Interviewer: The target is Immunity protein 50 from Flavobacteriales: MKMNLSELILERKISDIKIGDNLNHNIEIIKEEEGDIPCIAGFYIRDYFFEIIVAKGIVVGIQFDFQYETRELSFLKFGDVEIVLSENTSLKNFKNFLDKVDIEFETVESKLESTKVILKKSNSSFYFDDENFKLFKLRVF

The starting nanobody, numbered sequentially along its chain, is: EVQLVESGGGLVQAGGSLRLSCVASGIPFSDYNTAWYRQPPGNERDWVATIVIEVKGYADSVKGRFTVSRDNAKNTLYLQMNSLEPEDTATYYCWDDDYDIWGQGTLVTVSS

A model of the two together, with the target as the first chain:
Amino acid sequence: MKMNLSELILERKISDIKIGDNLNHNIEIIKEEEGDIPCIAGFYIRDYFFEIIVAKGIVVGIQFDFQYETRELSFLKFGDVEIVLSENTSLKNFKNFLDKVDIEFETVESKLESTKVILKKSNSSFYFDDENFKLFKLRVF
Amino acid sequence: EVQLVESGGGLVQAGGSLRLSCVASGIPFSDYNTAWYRQPPGNERDWVATIVIEVKGYADSVKGRFTVSRDNAKNTLYLQMNSLEPEDTATYYCWDDDYDIWGQGTLVTVSS
Repeated sequence: MKMNLSELILERKISDIKIGDNLNHNIEIIKEEEGDIPCIAGFYIRDYFFEIIVAKGIVVGIQFDFQYETRELSFLKFGDVEIVLSENTSLKNFKNFLDKVDIEFETVESKLESTKVILKKSNSSFYFDDENFKLFKLRVF
Repeated sequence: EVQLVESGGGLVQAGGSLRLSCVASGIPFSDYNTAWYRQPPGNERDWVATIVIEVKGYADSVKGRFTVSRDNAKNTLYLQMNSLEPEDTATYYCWDDDYDIWGQGTLVTVSS
């Protein structure tokens, strides 16, 4: 079953979890950083696993990992144009899609083996491996 | 080249104040997890303060005395340290989680 990630990008939410809101207390914290800022909570929608970034009880971000557990098809759609997002999505094809739909982006290279494509209007970052140029993470703040 | 450079360390008497700065060059600071750590002489590196977007957190030992902030226009992370104690003597490092990079450190020495 396909997963539409456009809602996450455009509205900064997935299901009833929205960035800026208090976290629903029935979601389990799966990872804690120093001082419990941030904490990571896990959330399944069907077969898709999302990570909810929480700071002092507030949802400050949502992220999605395209490796392993993300073999099912997810996509972005803007108007009538769509792109499938998976661990096989290349940096070049993703940039071409953004140009086609007139979405502004910045590219930031990292010495830590990743290239980040930032959609500034939606504060969304797409991470690509520097060795194989494949998509592995989406993070929205 | 990407690097973080701390400054503002030095020698100060107990009860005094210092403001540390960390300037990122080559790329912008991430809005994700950026933090200050410190390494007392002969000890391991300890967490001091974190800022994620605009949400701040502090180690118990520095709460009420230290304030972390970030100025994205200046690409700089700050640590305001007040009411300094000899136990605050350490090399202070800034860190950016997204890039997993550390600065070279700035030494703070608090005399009794």

Designer: All structures and binding changes here are computed, not measured, and reflect how a structure prediction model rates each variant's interface.

Interviewer: What do the binder mutations T50->Y and V55->D do?

Designer: They are predicted to impair binding severely, and no reliable pose emerges. In CDR2, T50 rests on target I37, and V55 on target A55 and K56. Added bulk or charge may suit this largely nonpolar patch poorly.

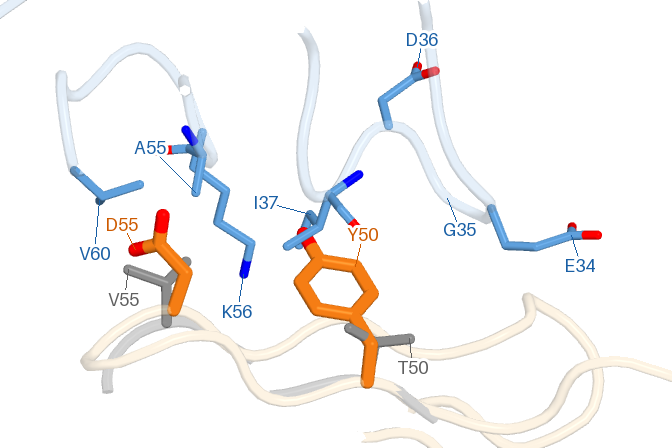
T50->Y and V55->D overlaid on the parent's pose near target I37, A55 and K56, with old side chains gray, new ones orange and target residues blue. Here and below, any dashes link polar atoms that lie close in one sampled model; the text goes by what most predictions agree on, which may be fewer bonds.

Interviewer: And I27->D with D31->M, in CDR1?

Designer: The pair underperforms badly in silico, with no dependable placement. I27 packs against target V108, which aspartate probably cannot do as well, while D31 only grazes target N123.

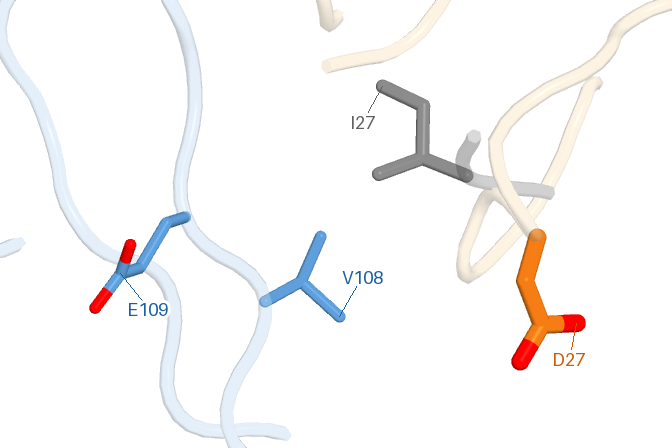
I27->D overlaid on the parent's pose beside target V108 and E109.

Interviewer: What about Y32->L, G57->D and I101->L?

Designer: That is computed to be unfavorable. Leucine 32 keeps target I53 and F141 but loses the ring's reach to P38 and R139. D57 meets target I37 and K56, while Y99 replaces position 101 against target L112. Binder I27 and W47 also lose their packing, which may outweigh the gains.

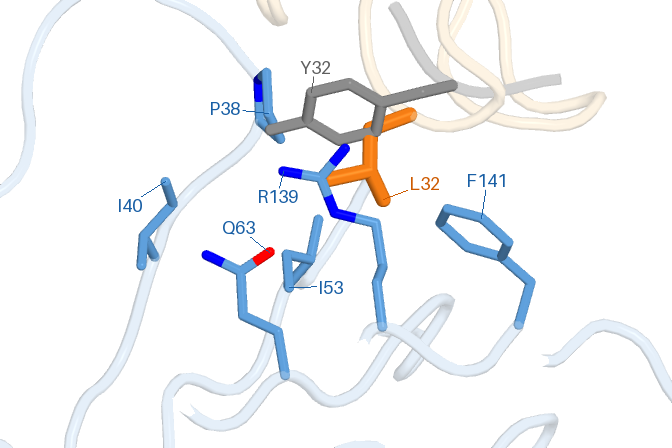
Y32->L among target P38, I53, R139 and F141.

Interviewer: Suppose we combine T50->F, V55->Q and D98->L.

Designer: Predicted binding is greatly impaired, and the pose is uncertain. Besides altering both CDR2 contacts, this removes a CDR3 carboxylate that forms salt bridges with target K116 and R139 and a hydrogen bond with Y127. Leucine can make none of these.

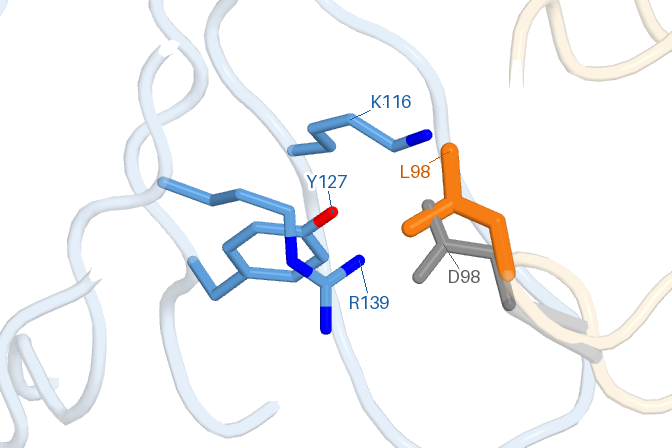
D98->L overlaid on the parent's pose near target K116, Y127 and R139.

Interviewer: How do N33->W and V55->I fare?

Designer: They are predicted to improve binding, and this becomes the parent sequence. W33 retains target P38 and adds E33, while I55 extends from target A55 and K56 to I37 and I58. Binder D97 gains a salt bridge to target R139, though Y32 loses contacts. Broader packing plausibly helps, but the credit cannot be divided.

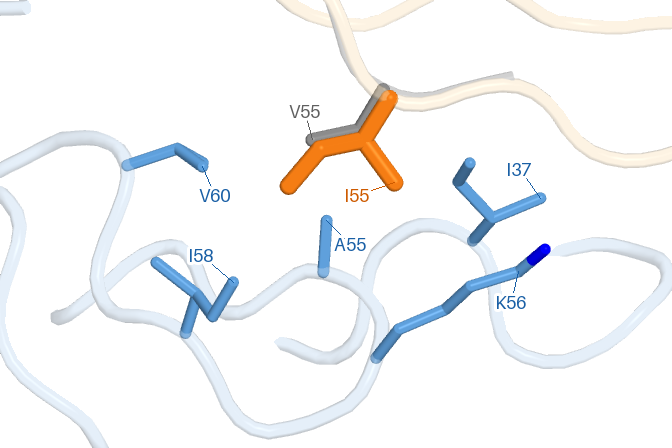
V55->I among target I37, A55, K56, I58 and V60.

Interviewer: From there, I53->V, G57->Q and D98->S?

Designer: The variant strongly underperforms in silico and finds no convincing pose. Binder I53 lies on target V60 and F141, and G57 skims I37. I suspect position 98, since serine cannot sustain its salt bridges.

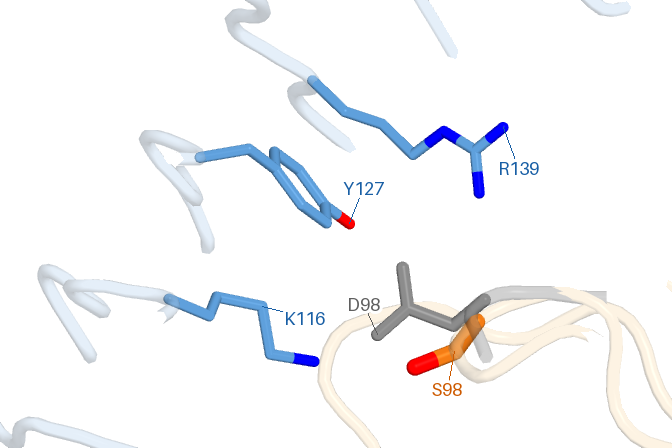
D98->S overlaid on the parent's pose near target K116, Y127 and R139.

Interviewer: What happens with V52->I and D98->Y?

Designer: They are computed to be highly unfavorable. I52 keeps target V60 and trades P38 for F141. Y98 touches target I118 and makes a backbone hydrogen bond to K116, but its position's salt bridges are gone. A new one between binder K63 and target D36 apparently cannot compensate.

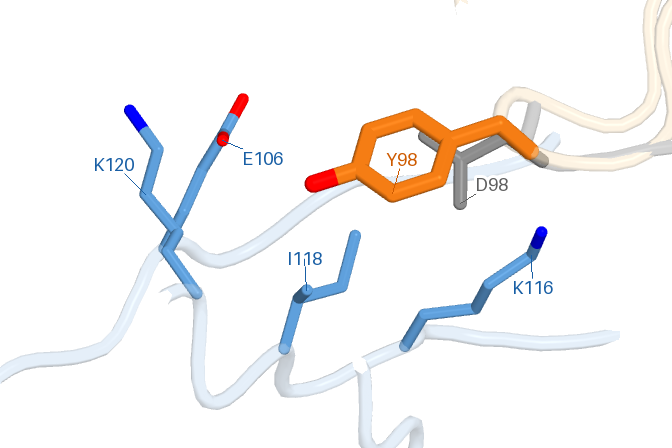
D98->Y near target K116 and I118, with the parent overlaid on the new pose.

Interviewer: And D97->L with Y99->H?

Designer: The model predicts sharply impaired binding. L97 merely leans on target R139 where aspartate paired with its charge. H99 gives up tyrosine's packing on target S110 and hydrogen bond to K116, just brushing E113. The pose moves, perhaps because CDR3 has lost polar anchors.

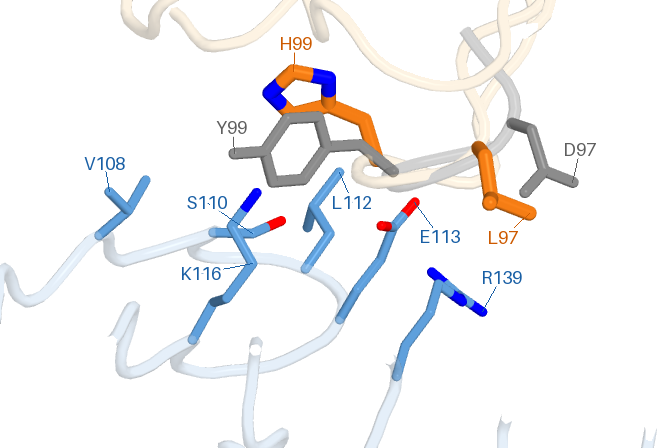
D97->L and Y99->H near target S110, E113, K116 and R139.

Interviewer: What if W33->F, D97->V and D98->W come together?

Designer: They underperform by a wide margin in silico, without a trustworthy pose. Both aspartates facing target R139 become hydrophobic, and the ring over target E33 and P38 shrinks. Leaving that arginine without a polar partner is a likely cost.

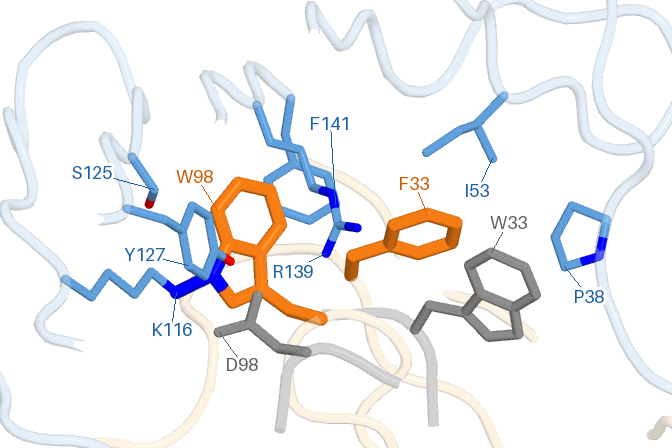
W33->F and D98->W near target P38, K116, Y127 and R139.

Interviewer: How about D31->S, T50->E and Y99->H?

Designer: That set is computed to be very unfavorable, and its placement is unresolved. D31 hardly meets target F141, so I look to the charge introduced beside target I37, or the loss of Y99's hydrogen bond to target K116.

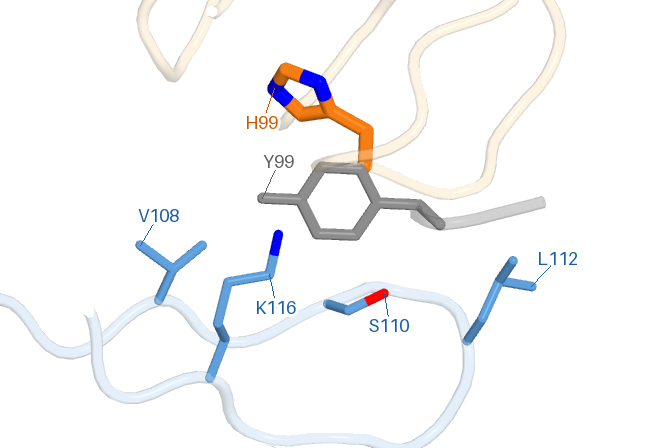
Y99->H near target V108, S110, L112 and K116.

Interviewer: What comes of Y32->N and D97->N?

Designer: They are predicted to impair binding heavily, leaving no credible pose. Y32 has no stable target contact in this parent, and N97 removes the charge paired with target R139. These contacts do not readily explain so large a drop.

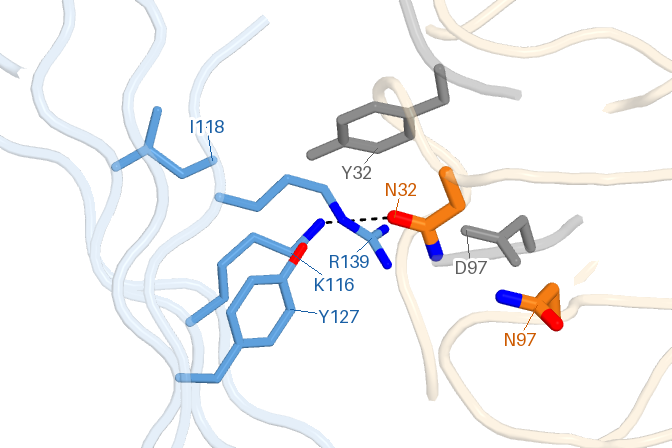
Y32->N and D97->N, with target K116, I118, Y127 and R139.

Interviewer: And D97->N paired with I53->V?

Designer: This outperforms the parent sequence in silico and replaces it. N97 holds target R139 by a hydrogen bond, so a charge appears dispensable here. V53 stays on target F141 but leaves V60. The contacts offer no clear reason for the gain.

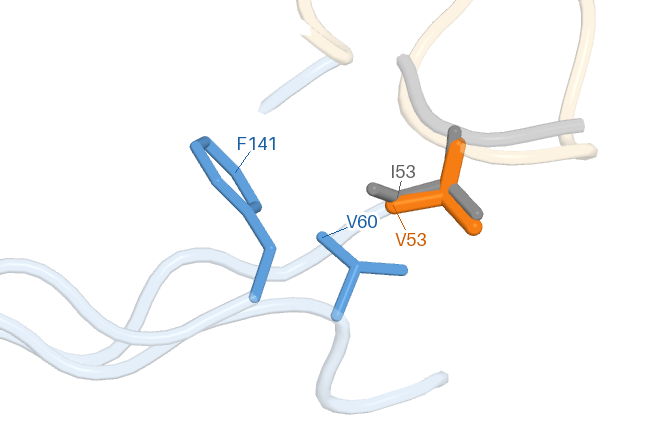
I53->V beside target V60 and F141.

Interviewer: What do S30->K and I55->L bring?

Designer: Greatly impaired binding is predicted, with no settled pose. S30 lightly touches target I118 and N123, where lysine may crowd. Leucine branches farther from the backbone than isoleucine and might fit target A55, K56 and I58 less well.

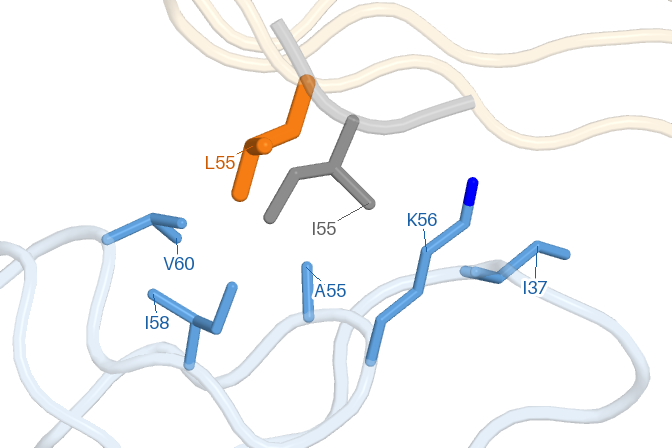
I55->L near target A55, K56 and I58.

Interviewer: Consider Y32->N, K56->P and G57->V.

Designer: The computed effect is strongly unfavorable. N32 hydrogen bonds to target N123 and keeps F141, P56 preserves the backbone bond to target K56, and V57 packs on target I37, A55 and K56. Yet the pose shifts, taking binder W33 off target E33 and W47 off E34 and G35. A stiffer CDR2 backbone could be responsible.

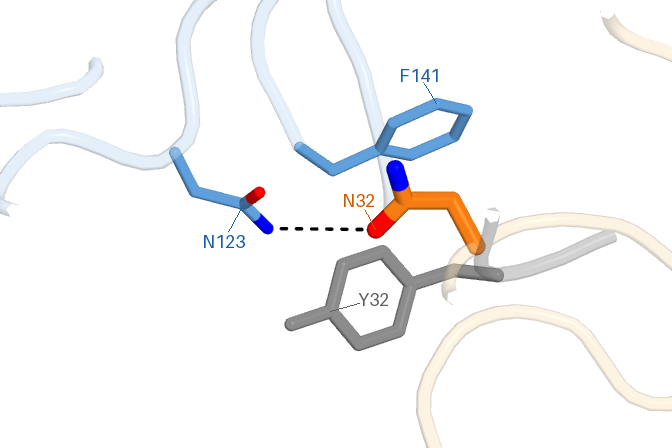
Y32->N beside target N123 and F141.

Interviewer: And K56->L with D98->E?

Designer: In silico, it underperforms markedly. L56 retains the backbone bond to target K56. E98 still pairs with target K116 but loses R139 and the hydrogen bond to Y127, suggesting that length matters as well as charge. Binder W33, W47 and I55 also shed contacts.

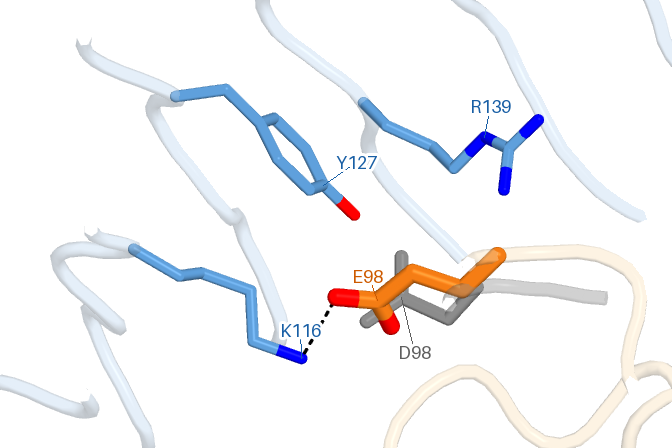
D98->E near target K116, Y127 and R139.

Interviewer: What about P28->R and I55->W?

Designer: They are computed to be deeply unfavorable, and the nanobody cannot be placed with confidence. P28 only skirts target E106. Tryptophan may be too large for isoleucine's seat against target A55, K56 and I58.

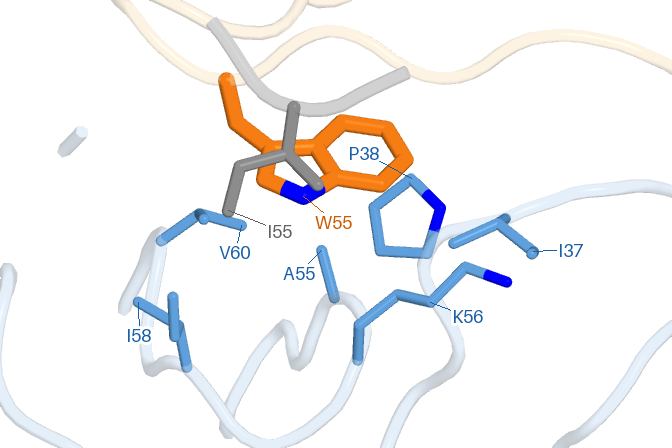
I55->W near target I37, A55, K56 and I58.

Interviewer: How does T50->Q do alongside V53->I?

Designer: The pair is predicted to impair binding drastically, with no firm pose. Isoleucine 53 sat against target F141 in earlier parents, so suspicion falls on glutamine replacing the compact threonine beside target I37.

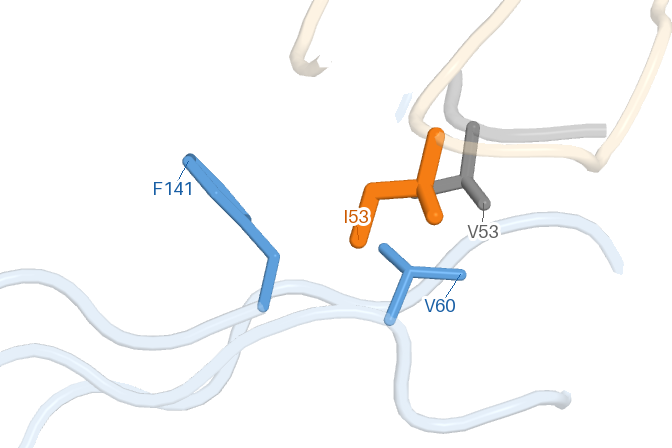
V53->I beside target V60 and F141.

Interviewer: And D31->P, Y32->N and V52->I?

Designer: Together they outperform the parent sequence in silico and are kept. I52 adds target I37 and F141 to valine's P38 and V60. N32 turns packing on target N123 into a hydrogen bond and retains F141. P31, like the aspartate, makes no lasting contact. Both Y32->N and V52->I appeared in losing variants, so context seems to matter.

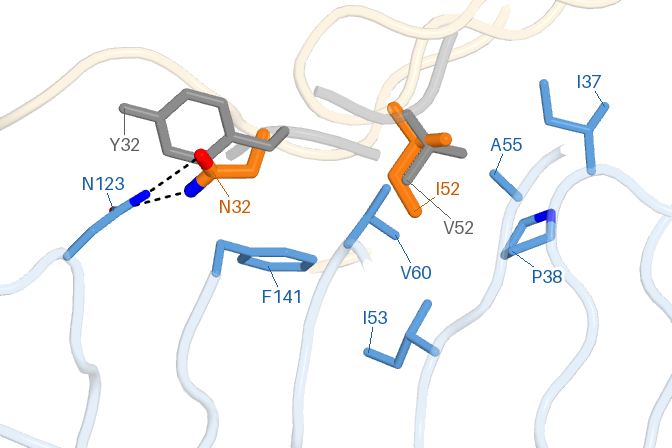
V52->I and Y32->N near target I37, P38, V60, N123 and F141.

Interviewer: Which design comes out best overall?

Designer: That last variant, which far outperforms the start in silico and has a confidently predicted interface. It carries D31->P, Y32->N, N33->W, V52->I, I53->V, V55->I and D97->N: EVQLVESGGGLVQAGGSLRLSCVASGIPFSPNWTAWYRQPPGNERDWVATIIVEIKGYADSVKGRFTVSRDNAKNTLYLQMNSLEPEDTATYYCWDNDYDIWGQGTLVTVSS

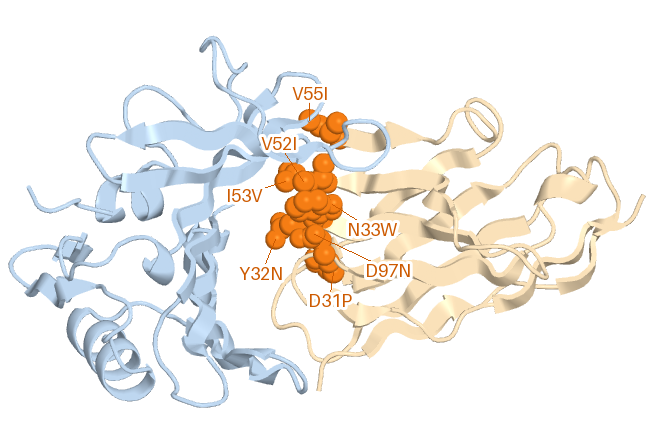
The final complex, with the target pale blue, the binder pale orange and side chains that differ from the start as orange spheres.

Interviewer: What does this target want from a binder?

Designer: The predictions favor branched hydrophobic residues at binder 52, 53 and 55, covering target I37, P38, A55, I58, V60 and F141. Tryptophan at binder 33 spans target E33, P38, R139 and F141, while framework W47 covers target E34, G35 and I37.

On the polar side, they favor aspartate at binder 98 for target K116, Y127 and R139. Asparagines at binder 97 and 32 supply hydrogen bonds to target R139 and N123, and binder Y99 packs on target V108 and K116.

They disfavor replacing D98, Y99 or G57, enlarging T50, and putting polar residues, leucine or tryptophan at 55. Every variant combines mutations, so each single-position preference remains an inference.